A tyrosine on one helix, with a pair of lysines a turn further along, marks this site on a bacterial NIL domain-containing protein. The binder is an antibody Fv. Every structure and every verdict on binding here comes from computation, not experiment.

The target: MLRKKVELIFPERLIKEPVIYQVGKKFRVVTNIFRADVNESKGWVILELDGEQEEIDKSIQYLKALGIEVKELED

The starting design: VH: EVQLVESGGGLVQPGGSLRLSCAASGFTFSDLELHWVRQAPGKGLEWLGEIIMQVGITDYADSVKGRFTISADTSKNTAYLQMNSLRAEDTAVYYCARNEEGTVYWSLAYWGQGTLVTVSS VL: DIQMTQSPSSLSASVGDRVTITCRASQDIVFDFAWYQQKPGKAPKLLIYSIDNLASGVPSRFSGSGSGTDFTLTISSLQPEDFATYYCQQDADTTYTFGQGTKVEIK

A model of the two together, with the target as the first chain:
């Protein structure tokens, strides 16, 4: 089990979508929100992904494929 | 306009193989989830599996696991259903379907017209 | 896997009637639940997603409700074009199981 923090910038169309829920459902990771600044036009989240490296990588690929800007953070 | 078009159906003998294609067109966002669903004559809908297109992750119903394989060629916006070791009970109309564009909800908003697969001697 | 049981398997009703179709799940479902309409010779059409949200272009006479294991599709005033088979579907456990279908016939 590894823990990886990512900075997420949501496009406006996804702000009201249950993206974080889908990540935890589709992949074998646990999601934990560390920080969030979200309104109707902006979505910024620091999310922690807990799981095997392969599942964390798939989660990040999925988030990028949705059009979410993903920056991997150092511990 | 979003369209899904299945092809590759036909008559095949028990034990045989067949590959179906699902060509997607007309969408604005990346095609993320594509599902295969079948319907035997006079019967209900049966989910078979999905692929998360951009990442290549697949999942299968127990009834076809080990015999069917889903793959995709994202450069062609096409998914494939490879069916091996076919049995008479695999006779059905096969649909491809996907979720609504611009959302992460899984529910299947777009469906193809279906392609008939008949497995008989 | 979560099994989905629809009732009734078929029904007949008159134009203007209120029609209720139920779907029972073998396990609790939080919100990963949808309803579809299928007319003969056609692909299914999404009606309701996430229990109670109307899909685009679906008339307001359709509504969904439910929680836990019991879910309901309601047609408030049945129209001739509502002659179809209706399916529920769940994805709470990522198996995407459909109910067996409910056929609605118009008298």
């Amino acid at each position: 089990m590894l823990r990886k923090k990512v900075e997420l910038i949501f496009p406006e169309r996804l702000i009201k979508e249950p993206v974080i829920y889908q990540v935890g459902k589709k992949f074998r990771v646990v999601t934990n929100i560390f920080r969030a600044d979200v309104n109707e036009s902006k979505g910024w989240v620091i999310l922690e992904l807990d799981g095997e490296q392969e599942e964390i990588d798939k989660s990040i690929q999925y988030l990028k494929a949705l059009g979410i800007e993903v920056k991997e953070l150092e511990d | 306009e979003v369209q899904l078009v299945e092809s590759g159906g036909g008559l095949v003998q028990p034990g045989g193989s067949l590959r179906l294609s699902c060509a997607a067109s007309g969408f604005t966002f990346s095609d993320l989830e594509l599902h295969w669903v079948r319907q035997a004559p006079g019967k209900g809908l049966e989910w078979l599996g999905e692929i998360i297109m951009q990442v290549g992750i697949t999942d299968y119903a127990d009834s076809v696991k080990g015999r069917f394989t889903i793959s995709a060629d994202t450069s062609k916006n096409t998914a494939y259903l490879q069916m091996n070791s076919l049995r008479a009970e695999d006779t059905a109309v096969y649909y491809c379907a996907r979720n609504e564009e611009g959302t992460v909800y899984w529910s299947l908003a777009y469906w193809g017209q279906g392609t008939l697969v008949t497995v008989s001697s | 896997d979560i099994q989905m049981t629809q009732s009734p398997s078929s029904l007949s009703a008159s134009v203007g009637d209120r029609v209720t179709i139920t779907c029972r799940a073998s396990q609790d479902i939080v919100f990963d639940f949808a309803w579809y309409q299928q007319k003969p010779g056609k692909a299914p059409k999404l009606l309701i997603y996430s229990i109670d949200n109307l899909a685009s272009g679906v008339p307001s006479r359709f509504s969904g409700s439910g929680s836990g294991t019991d879910f309901t599709l309601t047609i408030s005033s049945l129209q001739p074009e509502d002659f179809a088979t209706y399916y529920c579907q769940q994805d709470a456990d990522t198996t995407y199981t459909f109910g067996q279908g409910t056929k609605v016939e118009i008298k």

Numbering is sequential along each chain. Binder residues are called heavy or light, and all others are the target's. Y21 and K25 face the light chain, K26 pairs with heavy E33, heavy CDR-H3 lies along E17 to Q22, and CDR-H2 meets the helical stretch around Y62. Each trial is compared with the parent, the best design so far.

## Trial 1: CDR-H3

How would heavy T103D change the interaction with the target? It is predicted to weaken it. Heavy T103 hydrogen-bonds to E17, while the variant cannot be placed confidently. Aspartate plausibly turns that bond into repulsion between two acids.

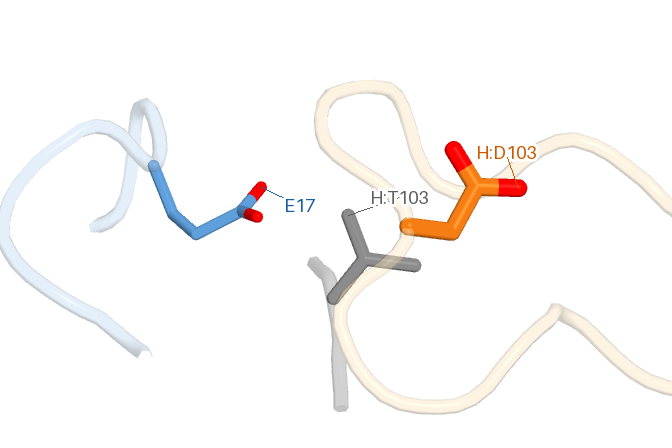
Heavy T103D beside E17, with the old side chain gray, the new one orange and the target blue. In every panel, a dashed line is a polar contact in that particular model; a bond that most other predictions lack is treated as absent in the text.

## Trial 2: CDR-H3 and two light loops

Does heavy T103N + light F31L + light Y96L retain, exceed or fall short of the parent's predicted binding? It falls short. The residues replaced bond to E17, rest on Y21 and graze K26, respectively. With no reliable model of the variant, we cannot tell which change matters.

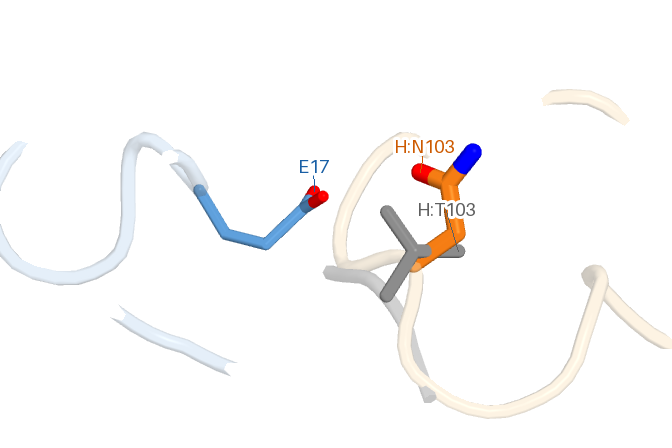
Heavy T103N beside E17.

## Trial 3: CDR-H1 and CDR-L1

Does heavy L32E + light F31W show enhanced predicted affinity? No, diminished. Heavy L32 has no steady contact, and light F31 lies against Y21. The new pose is uncertain, so either the added charge or the larger ring could be responsible.

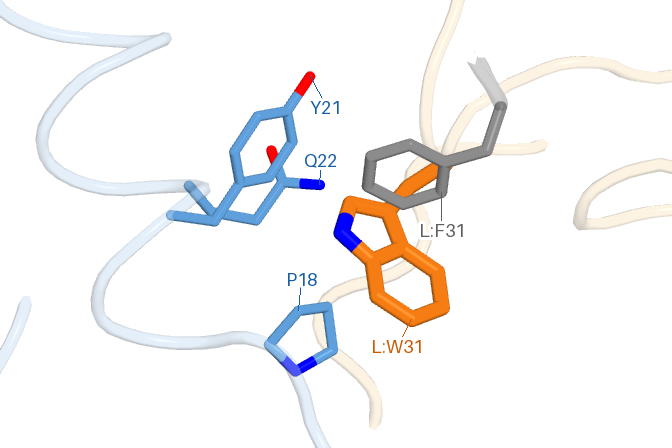
Light F31W with P18, Y21 and Q22.

## Trial 4: CDR-L3

What would light D91Y do to binding? It likely wouldn't change it, and the parent stays. The salt bridge to K25 goes, as does light T94's contact there, but the backbone hydrogen bond survives. Heavy E50 gains a salt bridge to K26, which may compensate.

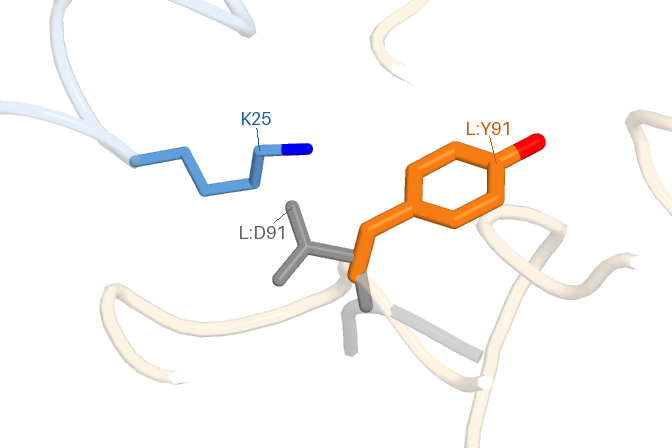
Light D91Y beside K25.

## Trial 5: CDR-H2 and CDR-L3

Does heavy Q54V + light D91V match, beat or trail the parent? It trails in predicted binding and has no dependable pose. Heavy Q54 rests on A65, and light D91 holds K25. Losing that salt bridge was tolerable with tyrosine, so suspicion falls on the loss of glutamine or on valine's branched shape.

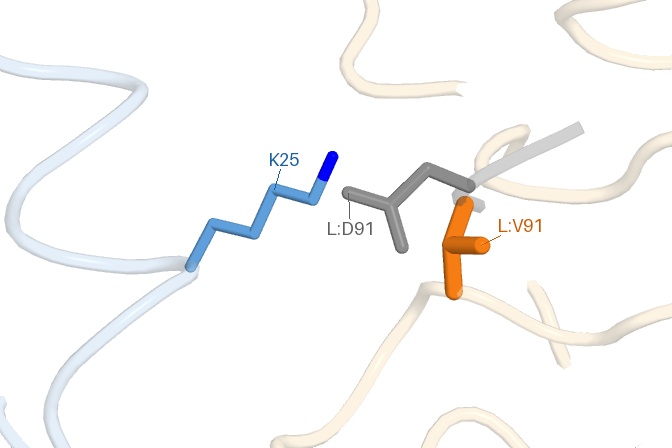
Light D91V beside K25.

## Trial 6: CDR-H1 and CDR-H3

Is predicted affinity enhanced by heavy S30I + heavy T103N? No, it drops, and the placement is unresolved. Heavy S30 makes no lasting contact. All three variants replacing heavy T103 have now lost, suggesting that its hydroxyl suits E17, though asparagine is never tested alone.

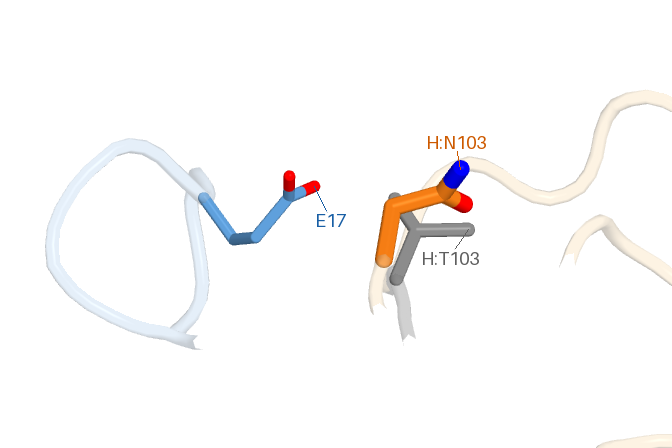
Heavy T103N near E17.

## Trial 7: CDR-H3 and CDR-L1

How would heavy G102T + light D32L affect the interaction? The prediction is that it would weaken. Heavy G102 only skims R13, L14 and E17, whereas light D32 lies against Y21, hydrogen-bonds to it and pairs with K25. Leucine can make neither polar bond, a plausible cost that the uncertain model cannot confirm.

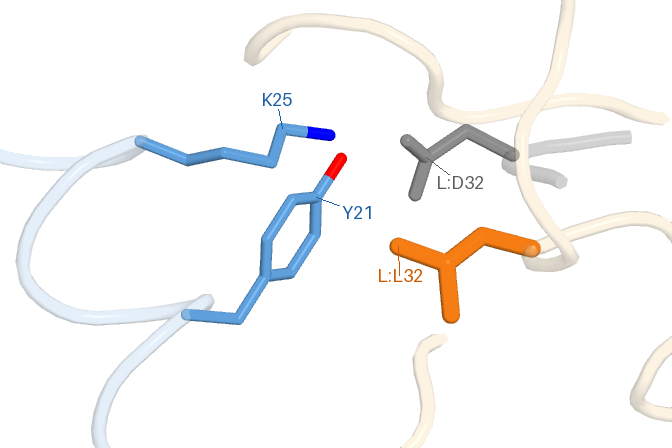
Light D32L with Y21 and K25.

## Trial 8: CDR-H1 and CDR-L1

Does heavy F29L + heavy L32M + light D32N retain, exceed or fall short of the parent's binding? It is computed to fall short, without a trustworthy pose. Asparagine cannot form a salt bridge with K25, but heavy F29's ring also leaves R13, so the blame cannot be assigned.

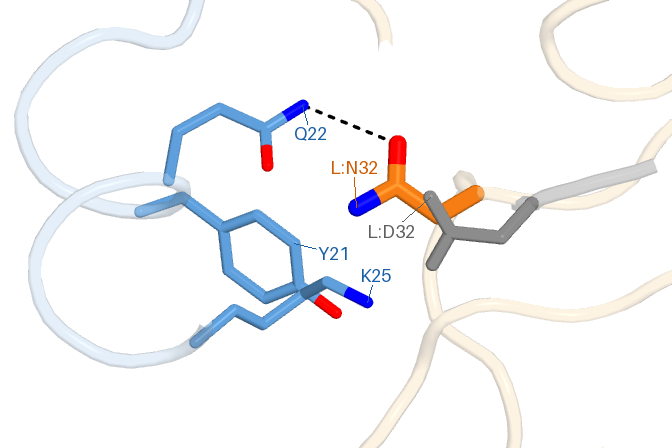
Light D32N with Y21, Q22 and K25.

## Trial 9: CDR-H3 and CDR-L1

Does heavy Y105L + light V30K show enhanced predicted affinity? Yes, and it becomes the parent. Heavy Y105 sat against P18, while leucine just brushes E17 and P18. Light K30 gains a faint touch on Y21, and heavy V104 loses its backbone bond to Q22. These contacts don't explain the gain.

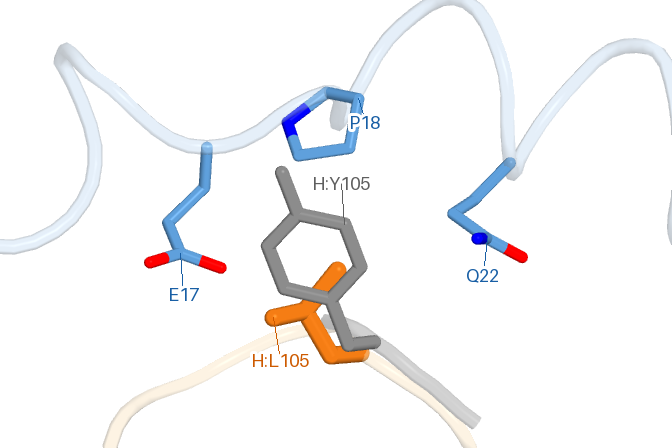
Heavy Y105L with E17, P18 and Q22.

## Trial 10: CDR-H1 and CDR-H3

What would heavy L32S + heavy G102Y do to the interaction? It is predicted to weaken it greatly, and no convincing pose emerges. Heavy G102 lies close to R13 and L14, where a large ring may not fit. Heavy L32 has no steady target contact, but its greasy side chain may support its own loop.

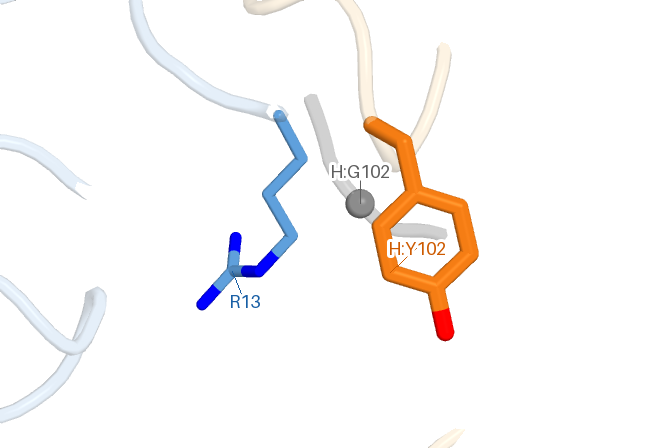
Heavy G102Y beside R13.

## Trial 11: CDR-H3

Does heavy W106E match, beat or trail the parent's predicted binding? It beats it by a wide margin and is carried forward. Tryptophan hardly reaches Q22 and K25, whereas glutamate forms salt bridges with both K25 and K26. Heavy V104 regains its backbone bond to Q22, though heavy F29 slips off R13. This mutation comes alone, so it earns the credit, most likely by offering a negative charge to two adjacent positive ones.

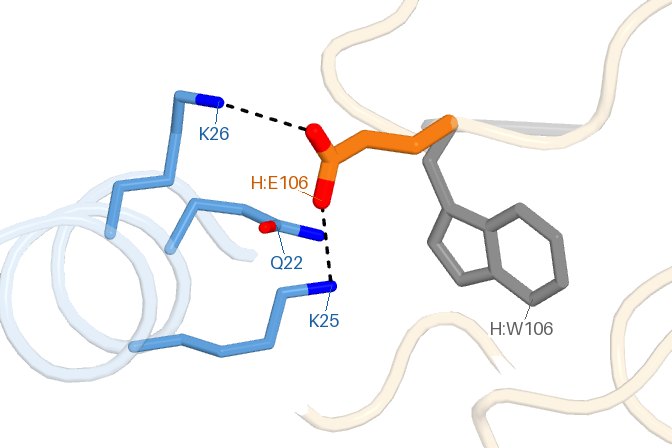
Heavy W106E with Q22, K25 and K26.

## Trial 12: CDR-H2 and CDR-L3

Is affinity enhanced by heavy V55A + heavy I57T + light Y96I? No, it is predicted to fall sharply. Heavy A55 still meets Q61, but heavy T57 keeps only K58 and loses F27. Light Y96 hydrogen-bonds to K26 in this parent, and isoleucine cannot. Thinner packing and the missing bond may both contribute.

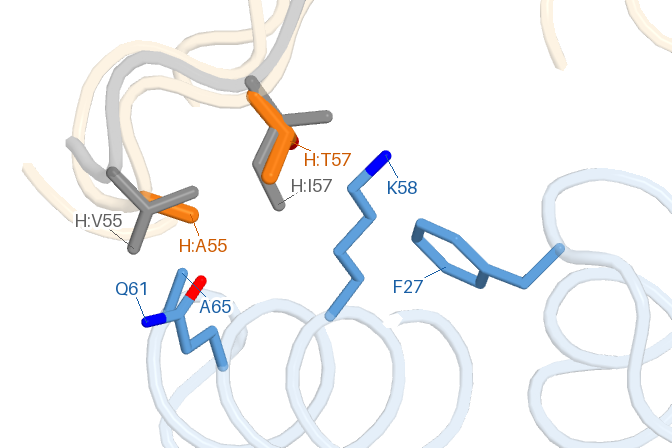
Heavy I57T and heavy V55A with F27, K58, Q61 and A65.

## Trial 13: CDR-H1 and CDR-L3

How would heavy D31V + heavy E33L + light D91L change the interaction? It is predicted to strengthen it, giving a new parent. Heavy 31 has no steady contact either way. Heavy L33 gives up the salt bridge to K26, and light L91 keeps only the backbone bond to K25. Heavy I57 gains Q61, while heavy L105 eases off P18. Perhaps, with heavy E106 serving both lysines, the other acids are surplus, but no mutation is isolated here.

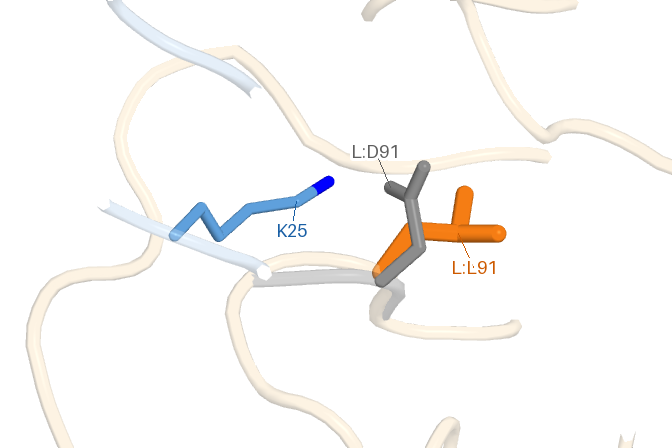
Light D91L beside K25.

## Trial 14: CDR-H1 and CDR-L1

Does heavy L32V + light D32E retain, exceed or fall short of the parent's predicted binding? It exceeds it, and both mutations are kept. Heavy L32 by now touches A65 and L66, and valine keeps only A65, which heavy Q54 also meets again. Light E32 preserves the Y21 packing and the K25 salt bridge, moving its hydrogen bond from Y21 to Q22. The longer acid may fit better, though the pair is judged together.

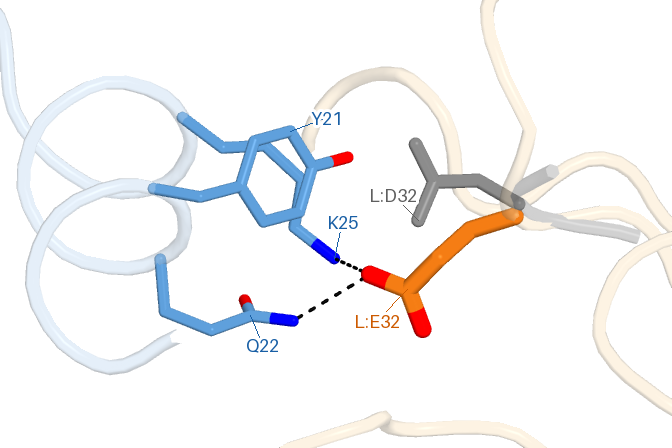
Light D32E with Y21, Q22 and K25.

## Trial 15: CDR-H3 and two light loops

Does heavy L105E + light F31Y + light L91W show enhanced predicted affinity? No, diminished. Light Y31 adds packing on P18 and a hydrogen bond to Q22, light W91 keeps the backbone bond to K25, and new contacts appear with R13 and Y21. However, heavy E105 sits near the like-charged E17, heavy E106 loses K25, heavy V104 loses its bond to Q22, and heavy I57 leaves Q61. The losses seem to outweigh the additions.

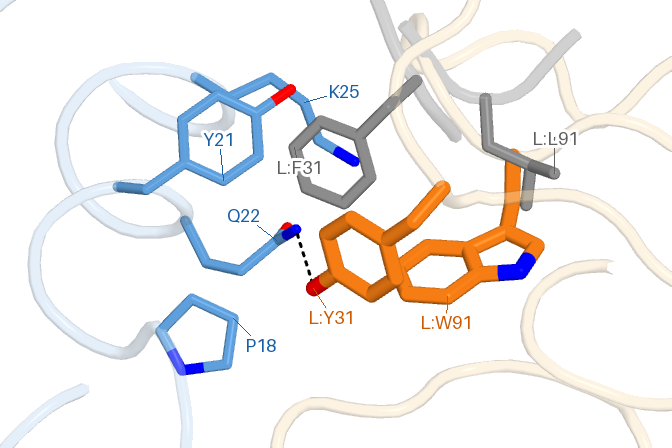
Light F31Y and light L91W with P18, Y21, Q22 and K25.

## Trial 16: CDR-H3

What would heavy G102Q do to binding? It likely wouldn't change it, so the parent stays. Glutamine, like glycine, only skims R13 and E17. The position evidently has room for a flexible side chain but gains nothing from this one.

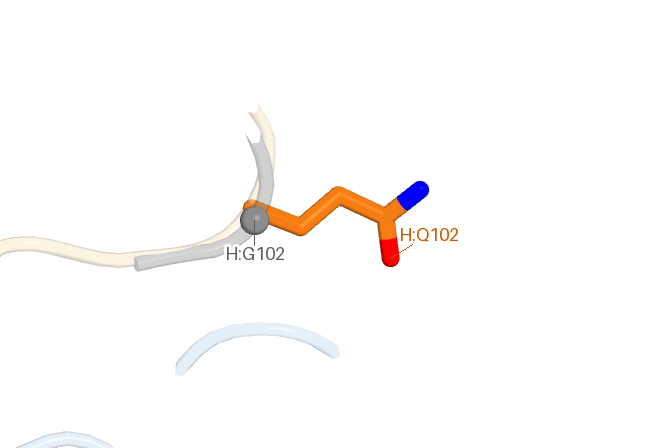
Heavy G102Q, with no target residue close enough to be drawn.

## What this target wants

The best design comes from trial 14 and carries heavy D31V + L32V + E33L + Y105L + W106E with light V30K + D32E + D91L. Its modelled interface is confident, and its predicted binding is far better than the start's.

Its sequence: VH: EVQLVESGGGLVQPGGSLRLSCAASGFTFSVVLLHWVRQAPGKGLEWLGEIIMQVGITDYADSVKGRFTISADTSKNTAYLQMNSLRAEDTAVYYCARNEEGTVLESLAYWGQGTLVTVSS VL: DIQMTQSPSSLSASVGDRVTITCRASQDIKFEFAWYQQKPGKAPKLLIYSIDNLASGVPSRFSGSGSGTDFTLTISSLQPEDFATYYCQQLADTTYTFGQGTKVEIK

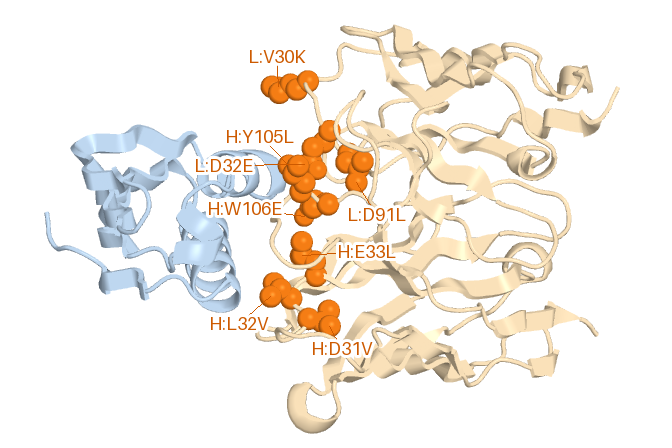
The final complex, target pale blue and binder pale orange, with side chains that differ from the start as orange spheres.

The predictions favor well-placed acids facing K25 and K26, above all glutamate at heavy 106, supported by light E32, heavy E50 and the hydroxyl of light Y96. More acid is not automatically better: the best design does without it at heavy 33 and light 91, and the latter holds K25 through its backbone.

Elsewhere, the favored design sets light F31 against Y21, the small hydroxyl of heavy T103 against E17, and heavy V104 along E17 to Q22 and L66. Heavy I52, V55 and I57 supply greasy packing on Y62, Q61 and K58.

The predictions argue against an acid at heavy 103, next to E17. More tentatively, since these mutations come in groups, they discourage removing the charge at light 32, replacing light F31 or Y96, shrinking the CDR-H2 side chains, or putting a large ring at heavy 102.